Side-chain changes in a minibinder against a fungal CFEM domain protein

The target is the extracellular membrane protein CFEM domain-containing protein of Aureobasidium pullulans.

Target sequence: MRTFSITMAFAAVGLAAAQSSTTSAVASTTSVCAAQSVLNVCVSQQQASTSQCAGNDYDCLCAGYTNLSVCYNNCPNDPGAYNASQFKTQYCNAASV

Starting binder sequence: QSKKARAARNLWRAIKKGLTELIKDYDPENKAEIYKAFEKNQDKMEKLIKKLERADGKLSEKDFEEFNDALNDFPQDIIKKIEKLNA

Co-folded model of the target and the binder:
Amino acid sequence: MRTFSITMAFAAVGLAAAQSSTTSAVASTTSVCAAQSVLNVCVSQQQASTSQCAGNDYDCLCAGYTNLSVCYNNCPNDPGAYNASQFKTQYCNAASV
Amino acid sequence: QSKKARAARNLWRAIKKGLTELIKDYDPENKAEIYKAFEKNQDKMEKLIKKLERADGKLSEKDFEEFNDALNDFPQDIIKKIEKLNA
């Protein structure tokens, strides 16, 4: 399937597609969150800790994305909150199998 | 067990660091008020972390949820104080 809905993000559909992350990055800095500094430091440190997890260490990844999800509770409207919650669910489910 | 407690302490330390950066330009009296609120909630979190450590890896899902709820409540309390001081 040229589901592009998934692999097309890898295909350089162009201009906008190749640069979509840049527009998101620009918009993401304009948070309405009063605790933006808390979110930024928390996310940076939890991402660093989670990156040290082995790719199959689901307990480590579950804990890391749980913490990352908590970081975003300081700024629930941040677009990263959904992604952190999804990864938490996926890895914590994998840890329980 | 100790991995979960260590992860919780690392998260708390990151939040404290971010809070310190958020309020570093505040008047000293306002900073002290924010830190007092932080320390009060830190005592609550430390009690929960010690409970996690004593559970020795037999952490119930309920205890872990209580810990996460306390973390969520804490940031909101501090944010409310910051908004009140900035109002």

Every structure and effect described here is a computed prediction, and none rests on a binding measurement.

The first mutant of the starting design, which serves as the template, is I79->G. In helix 3 of the binder, I79 rests against target A35 and N74. The mutation is predicted to diminish binding greatly, and no reliable complex emerges. Glycine removes the nonpolar side chain and favors helices poorly, and either effect could be responsible.

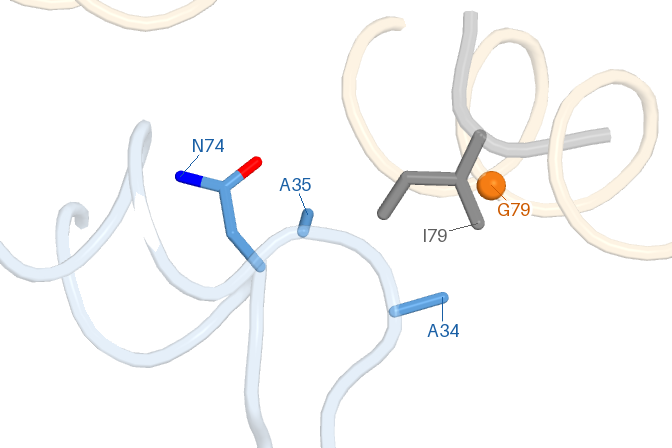
I79->G beside target A34, A35 and N74, with the old side chain in gray, the new one in orange and the target's residues in blue. The close-ups each come from a single predicted structure, whose polar contacts are dashed; a bond that most other predictions lack is treated as absent in the text.

L11->S alters a leucine in binder helix 1 that nestles among target Q46, N67 and V70. This change is computed to be highly unfavorable, leaving the binder's placement uncertain. A small, polar serine probably cannot fill the space that leucine occupies.

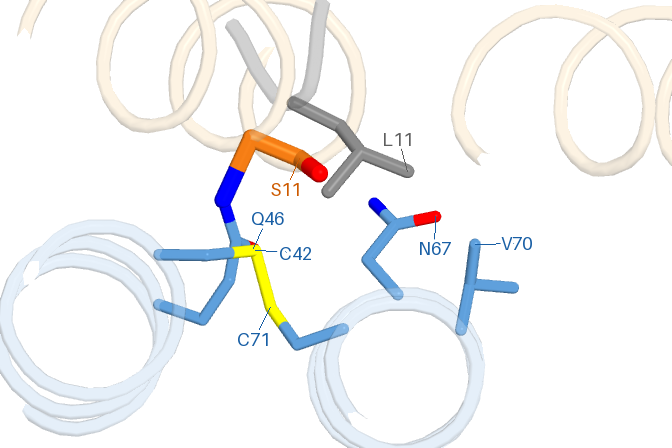
L11->S with target C42, Q46, N67, V70 and C71.

L11->W + G18->S changes the same leucine along with a helix 1 glycine that grazes target S37, V38 and V41. Affinity is expected to be sharply reduced, and the model finds no convincing arrangement. Both replacements add bulk and could crowd the target, but their effects cannot be separated.

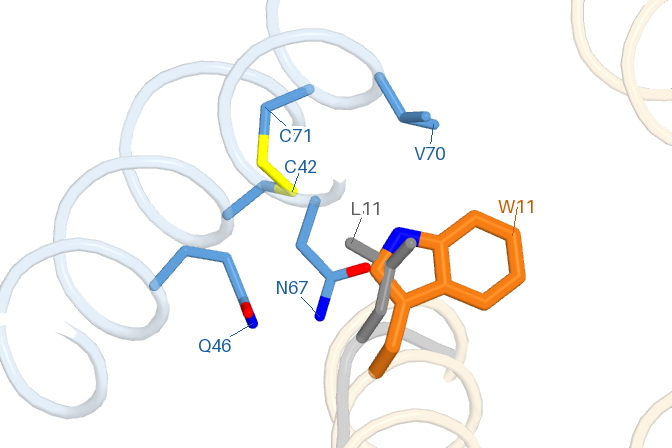
L11->W laid onto the template's pose, with target C42, Q46, N67, V70 and C71.

In L22->K + N68->T + P75->S, the helix 1 leucine lies against target A35 and V38, while in helix 3 N68 brushes target T66 and P75 meets target N74. The combination is computed to be unfavorable. No dependable complex is available to show which mutation matters, although lysine may bring a charge too close to a nonpolar patch.

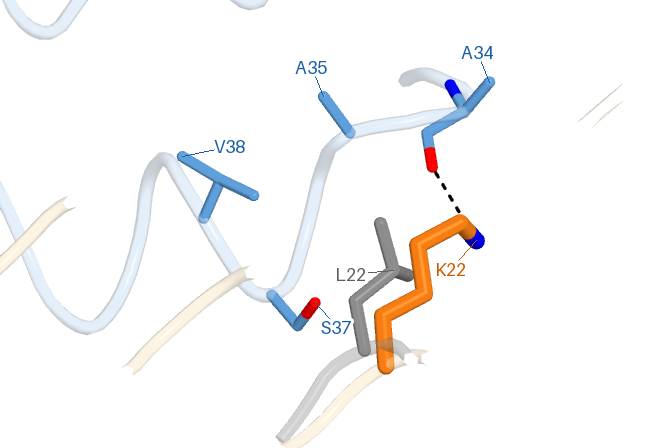
L22->K near target A34, A35, S37 and V38.

L19->K + E21->F + L22->N replaces the leucine next to target A35 and V38 and two helix 1 neighbors, L19 and E21, which lightly touch target V38 and V41, respectively. A steep fall in binding is predicted, with no well-defined docking. Losing both leucines may strip target V38 of nonpolar cover, though the phenylalanine could also contribute.

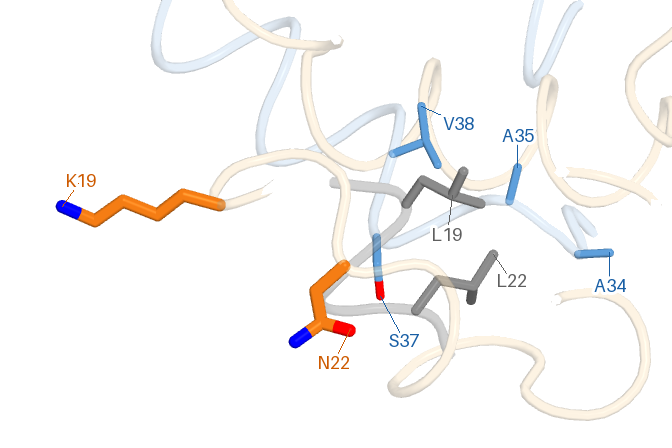
L22->N and L19->K laid onto the template's pose, with target A34, A35, S37 and V38.

A7->S + A14->Q + L71->W spans binder helices 1 and 3. A7 makes a backbone hydrogen bond to target N67, A14 sits against target Q45, and L71 contacts target V70. This mutant is expected to reduce affinity drastically, and its position on the target is unresolved. Glutamine or tryptophan may be too large for its site, but neither is tested alone.

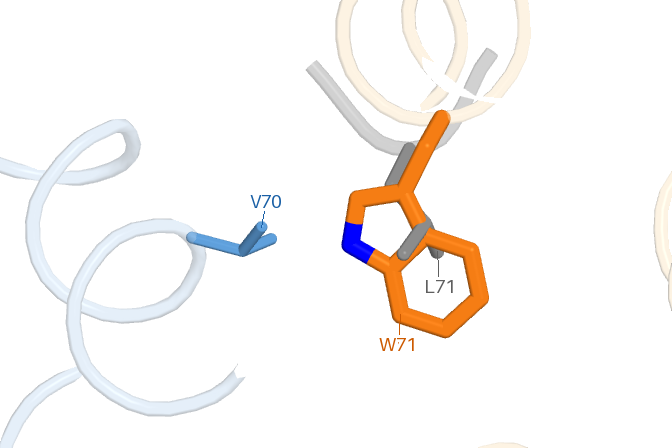
L71->W laid onto the template's pose, next to target V70.

I34->A shortens a residue of binder helix 2 that has no lasting contact with the target. The mutation is predicted to boost binding greatly, and this mutant becomes the template. The alanine also stays clear of the target, yet binder I15 and P75 now meet target V38, and I79 reaches the target's own A34. The hydrogen bond from binder N72 to target N73 is lost. The effect appears indirect, perhaps because a smaller side chain lets the binder's helices settle differently.

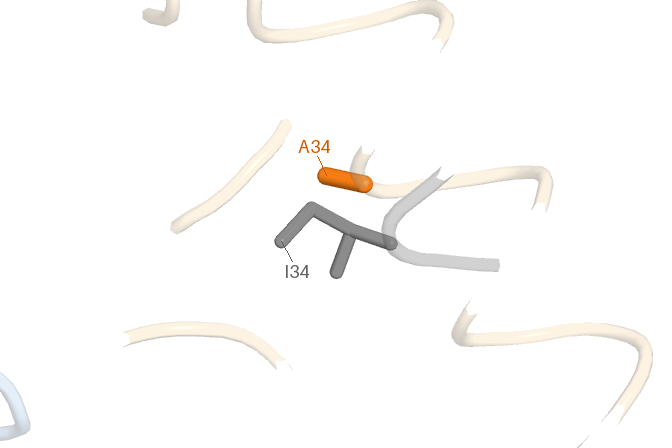
I34->A, with no target residue close enough to be drawn.

In this template, binder L22 leans on target S37 and binder N72 on target N73, and L22->S + N72->Q changes both. The pair is computed to be unfavorable. Q72 keeps the contact with N73, but S22 only skims S37, suggesting that serine is too short here. A new backbone hydrogen bond between binder N10 and target Q46 evidently does not compensate.

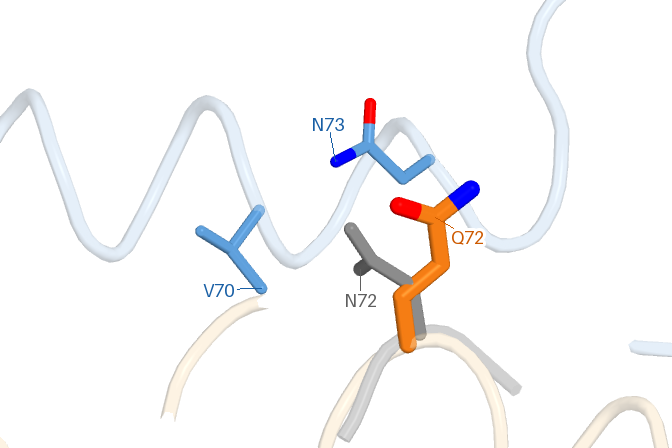
N72->Q with target V70 and N73.

L11->F puts an aromatic ring in place of the leucine among target Q46, N67 and V70. Binding is predicted to diminish severely, and no trustworthy complex forms in the model. Since serine and the tryptophan-containing mutant also fare badly, the site seems to need leucine's size and shape as well as its nonpolar character.

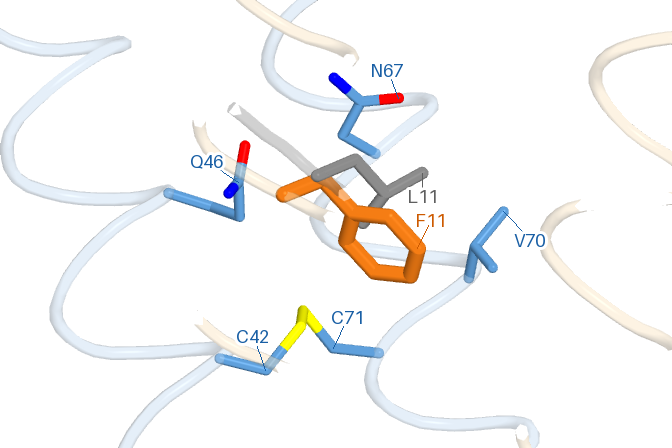
L11->F with target C42, Q46, N67, V70 and C71.

A14->K replaces a binder alanine that now fits against target C42 and Q45. It is expected to reduce affinity by a wide margin, and the binder has no settled orientation. The helices probably approach too closely here for a long side chain, which would also fit the earlier result for the mutant containing Q14.

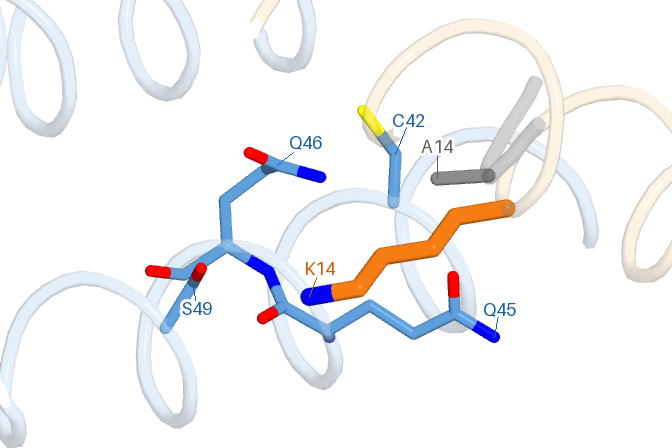
A14->K laid onto the template's pose, with target C42, Q45, Q46 and S49.

A14->T makes a smaller addition at the same spot beside target C42 and Q45. The computed effect is unfavorable. Threonine keeps both contacts, adds target V41 and hydrogen bonds to target Q45 and Q46, so the contacts do not explain the loss. Its branched side chain may fit awkwardly or weaken the helix.

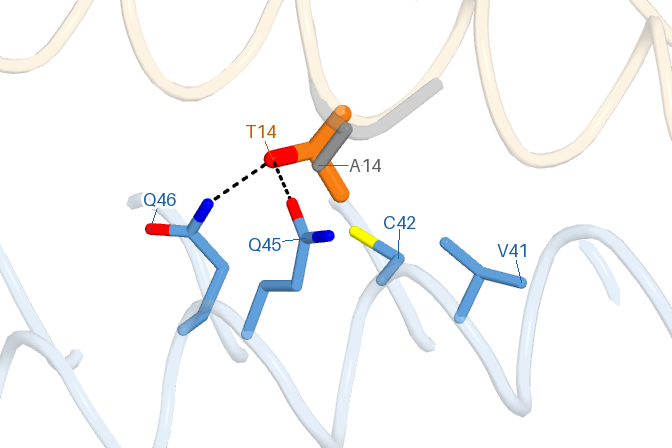
A14->T with target V41, C42, Q45 and Q46.

K3->R + A14->S pairs a change at that alanine with one at a helix 1 lysine that forms a salt bridge to target D57. Together they are expected to enhance affinity, and both pass into the template. R3 keeps the salt bridge, while S14 stays against target C42 and Q45 and hydrogen bonds to Q45 and Q46. Binder N10 gains a backbone hydrogen bond to target Q46. Serine may offer threonine's hydroxyl without the cost of branching, although arginine could share or account for the gain.

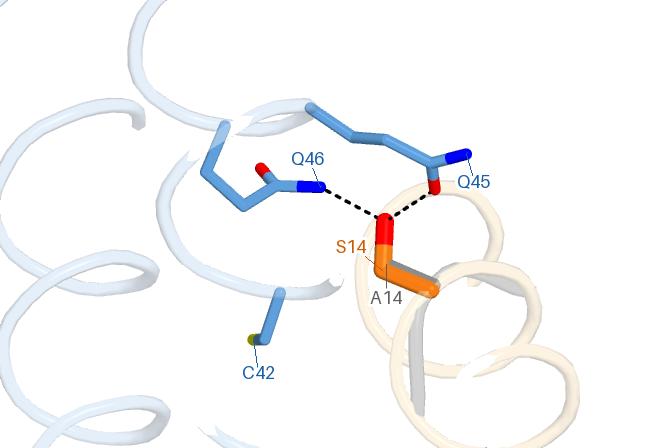
A14->S with target C42, Q45 and Q46.

A7->M + L22->Q + N68->R alters the binder alanine whose backbone bonds to target N67, the leucine on target S37, and the asparagine now touching target V70. This set is predicted to boost binding and is carried into the template. M7 retains the backbone bond and reaches target A63. Q22 lies against target A35 and S37 and hydrogen bonds to the backbone of target A34 and S37, while R68 extends across target T66 and V70. Elsewhere, binder R3 meets target C60, and N10 exchanges its backbone bond to target Q46 for one through its side chain. Glutamine may suit position 22 by combining reach with an uncharged amide, unlike the shorter serine and asparagine or the charged lysine, but no single mutation can be credited.

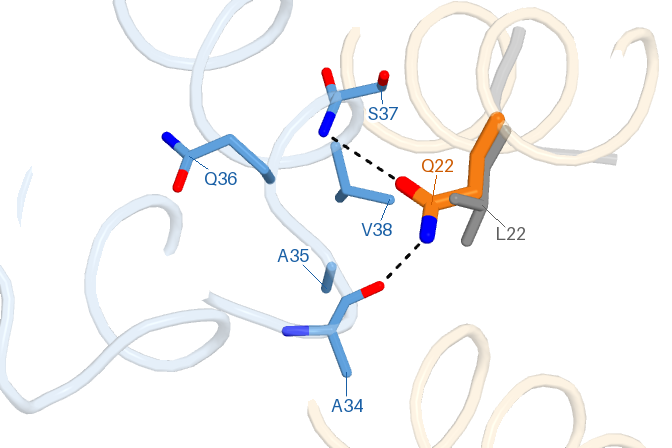
L22->Q with target A34, A35, Q36, S37 and V38.

K47->R + L59->V + P75->M changes residues in binder helix 2 and a loop, neither in sustained contact with the target, plus the proline against target V38. The mutant is expected to reduce affinity. R47 and V59 remain off the interface, and M75 contacts target N74 instead of V38. Binder I15 also leaves V38, and S14 loses its contact with target C42 and its hydrogen bond to Q45. Binder Q22, L71 and I79 gain contacts with the target's Q36 backbone, V70 and N74, respectively. The binder seems to shift at the expense of helix 1, though any of the mutations could cause this.

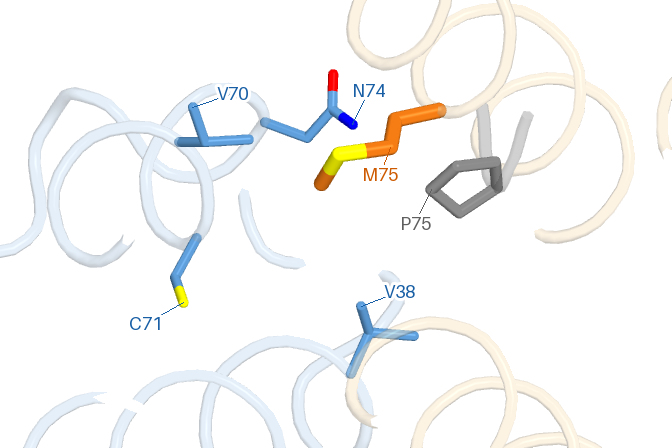
P75->M with target V38, V70, C71 and N74.

F64->A removes a ring from binder helix 3 that makes no persistent target contact. Binding is predicted to diminish. The alanine is likewise off the interface, but binder R68 loses target T66 while L71 gains target V70. The phenylalanine may support the binder's fold and so help position helix 3.

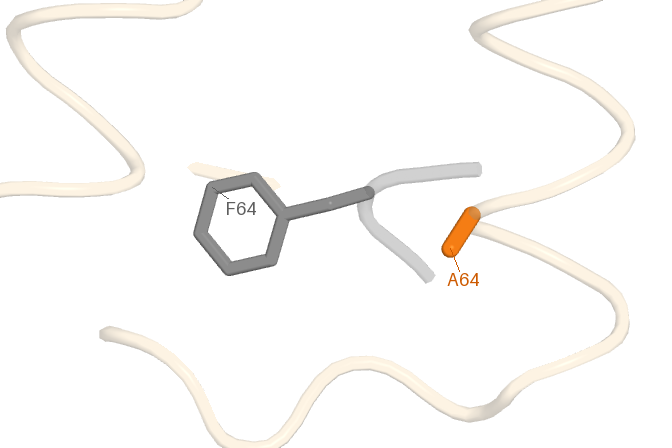
F64->A, with no target residue near enough to appear.

K17->Q exchanges a helix 1 lysine that runs alongside target V41. The substitution is computed to be unfavorable. Glutamine keeps that contact and hydrogen bonds to target Q45, while binder N10 and Q22 add hydrogen bonds to target Q46 and S37. These contacts do not account for the decline, which may reflect the loss of lysine's charge or longer nonpolar stem.

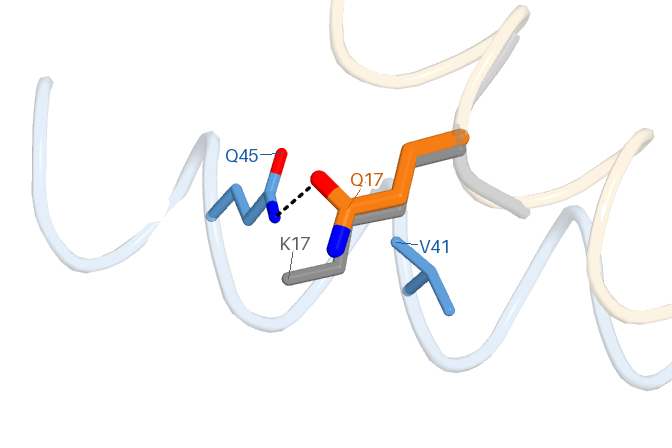
K17->Q with target V41 and Q45.

The best design overall carries K3->R + A7->M + A14->S + L22->Q + I34->A + N68->R. It is predicted to bind far better than the starting design, through a confidently modelled interface.

Final binder sequence: QSRKARMARNLWRSIKKGLTEQIKDYDPENKAEAYKAFEKNQDKMEKLIKKLERADGKLSEKDFEEFRDALNDFPQDIIKKIEKLNA

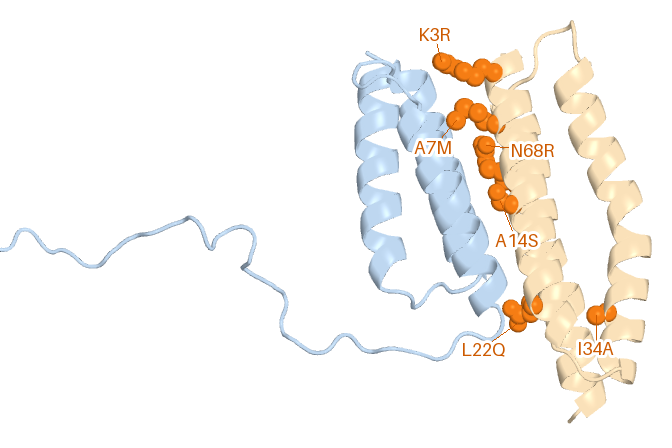
The whole final complex, with the target in pale blue, the binder in pale orange and the side chains that differ from the start as orange spheres.

The predictions favor an interface carried mainly by binder helix 1. They call for leucine at position 11, among target Q46, N67 and V70, and a small, unbranched residue at 14, where serine can bond to target Q45 and Q46. Binder I15, L19 and P75 give target V38 nonpolar cover, and lysine is preferred to glutamine at 17 beside target V41. The favored combinations add a positive charge at 3 for target D57, methionine at 7 for target A63, glutamine at 22 for the target backbone at A34 and S37, and arginine at 68 across target T66 and V70. In helix 3, binder N72 and Q76 hydrogen bond to target N73 and N74, and I79 covers target A34 and A35. Away from the interface, the models prefer alanine at binder position 34 and phenylalanine at 64. They disfavor serine or aromatic rings at 11, long or branched side chains at 14 and glycine at 79, and they show that extra hydrogen bonds alone need not improve predicted binding.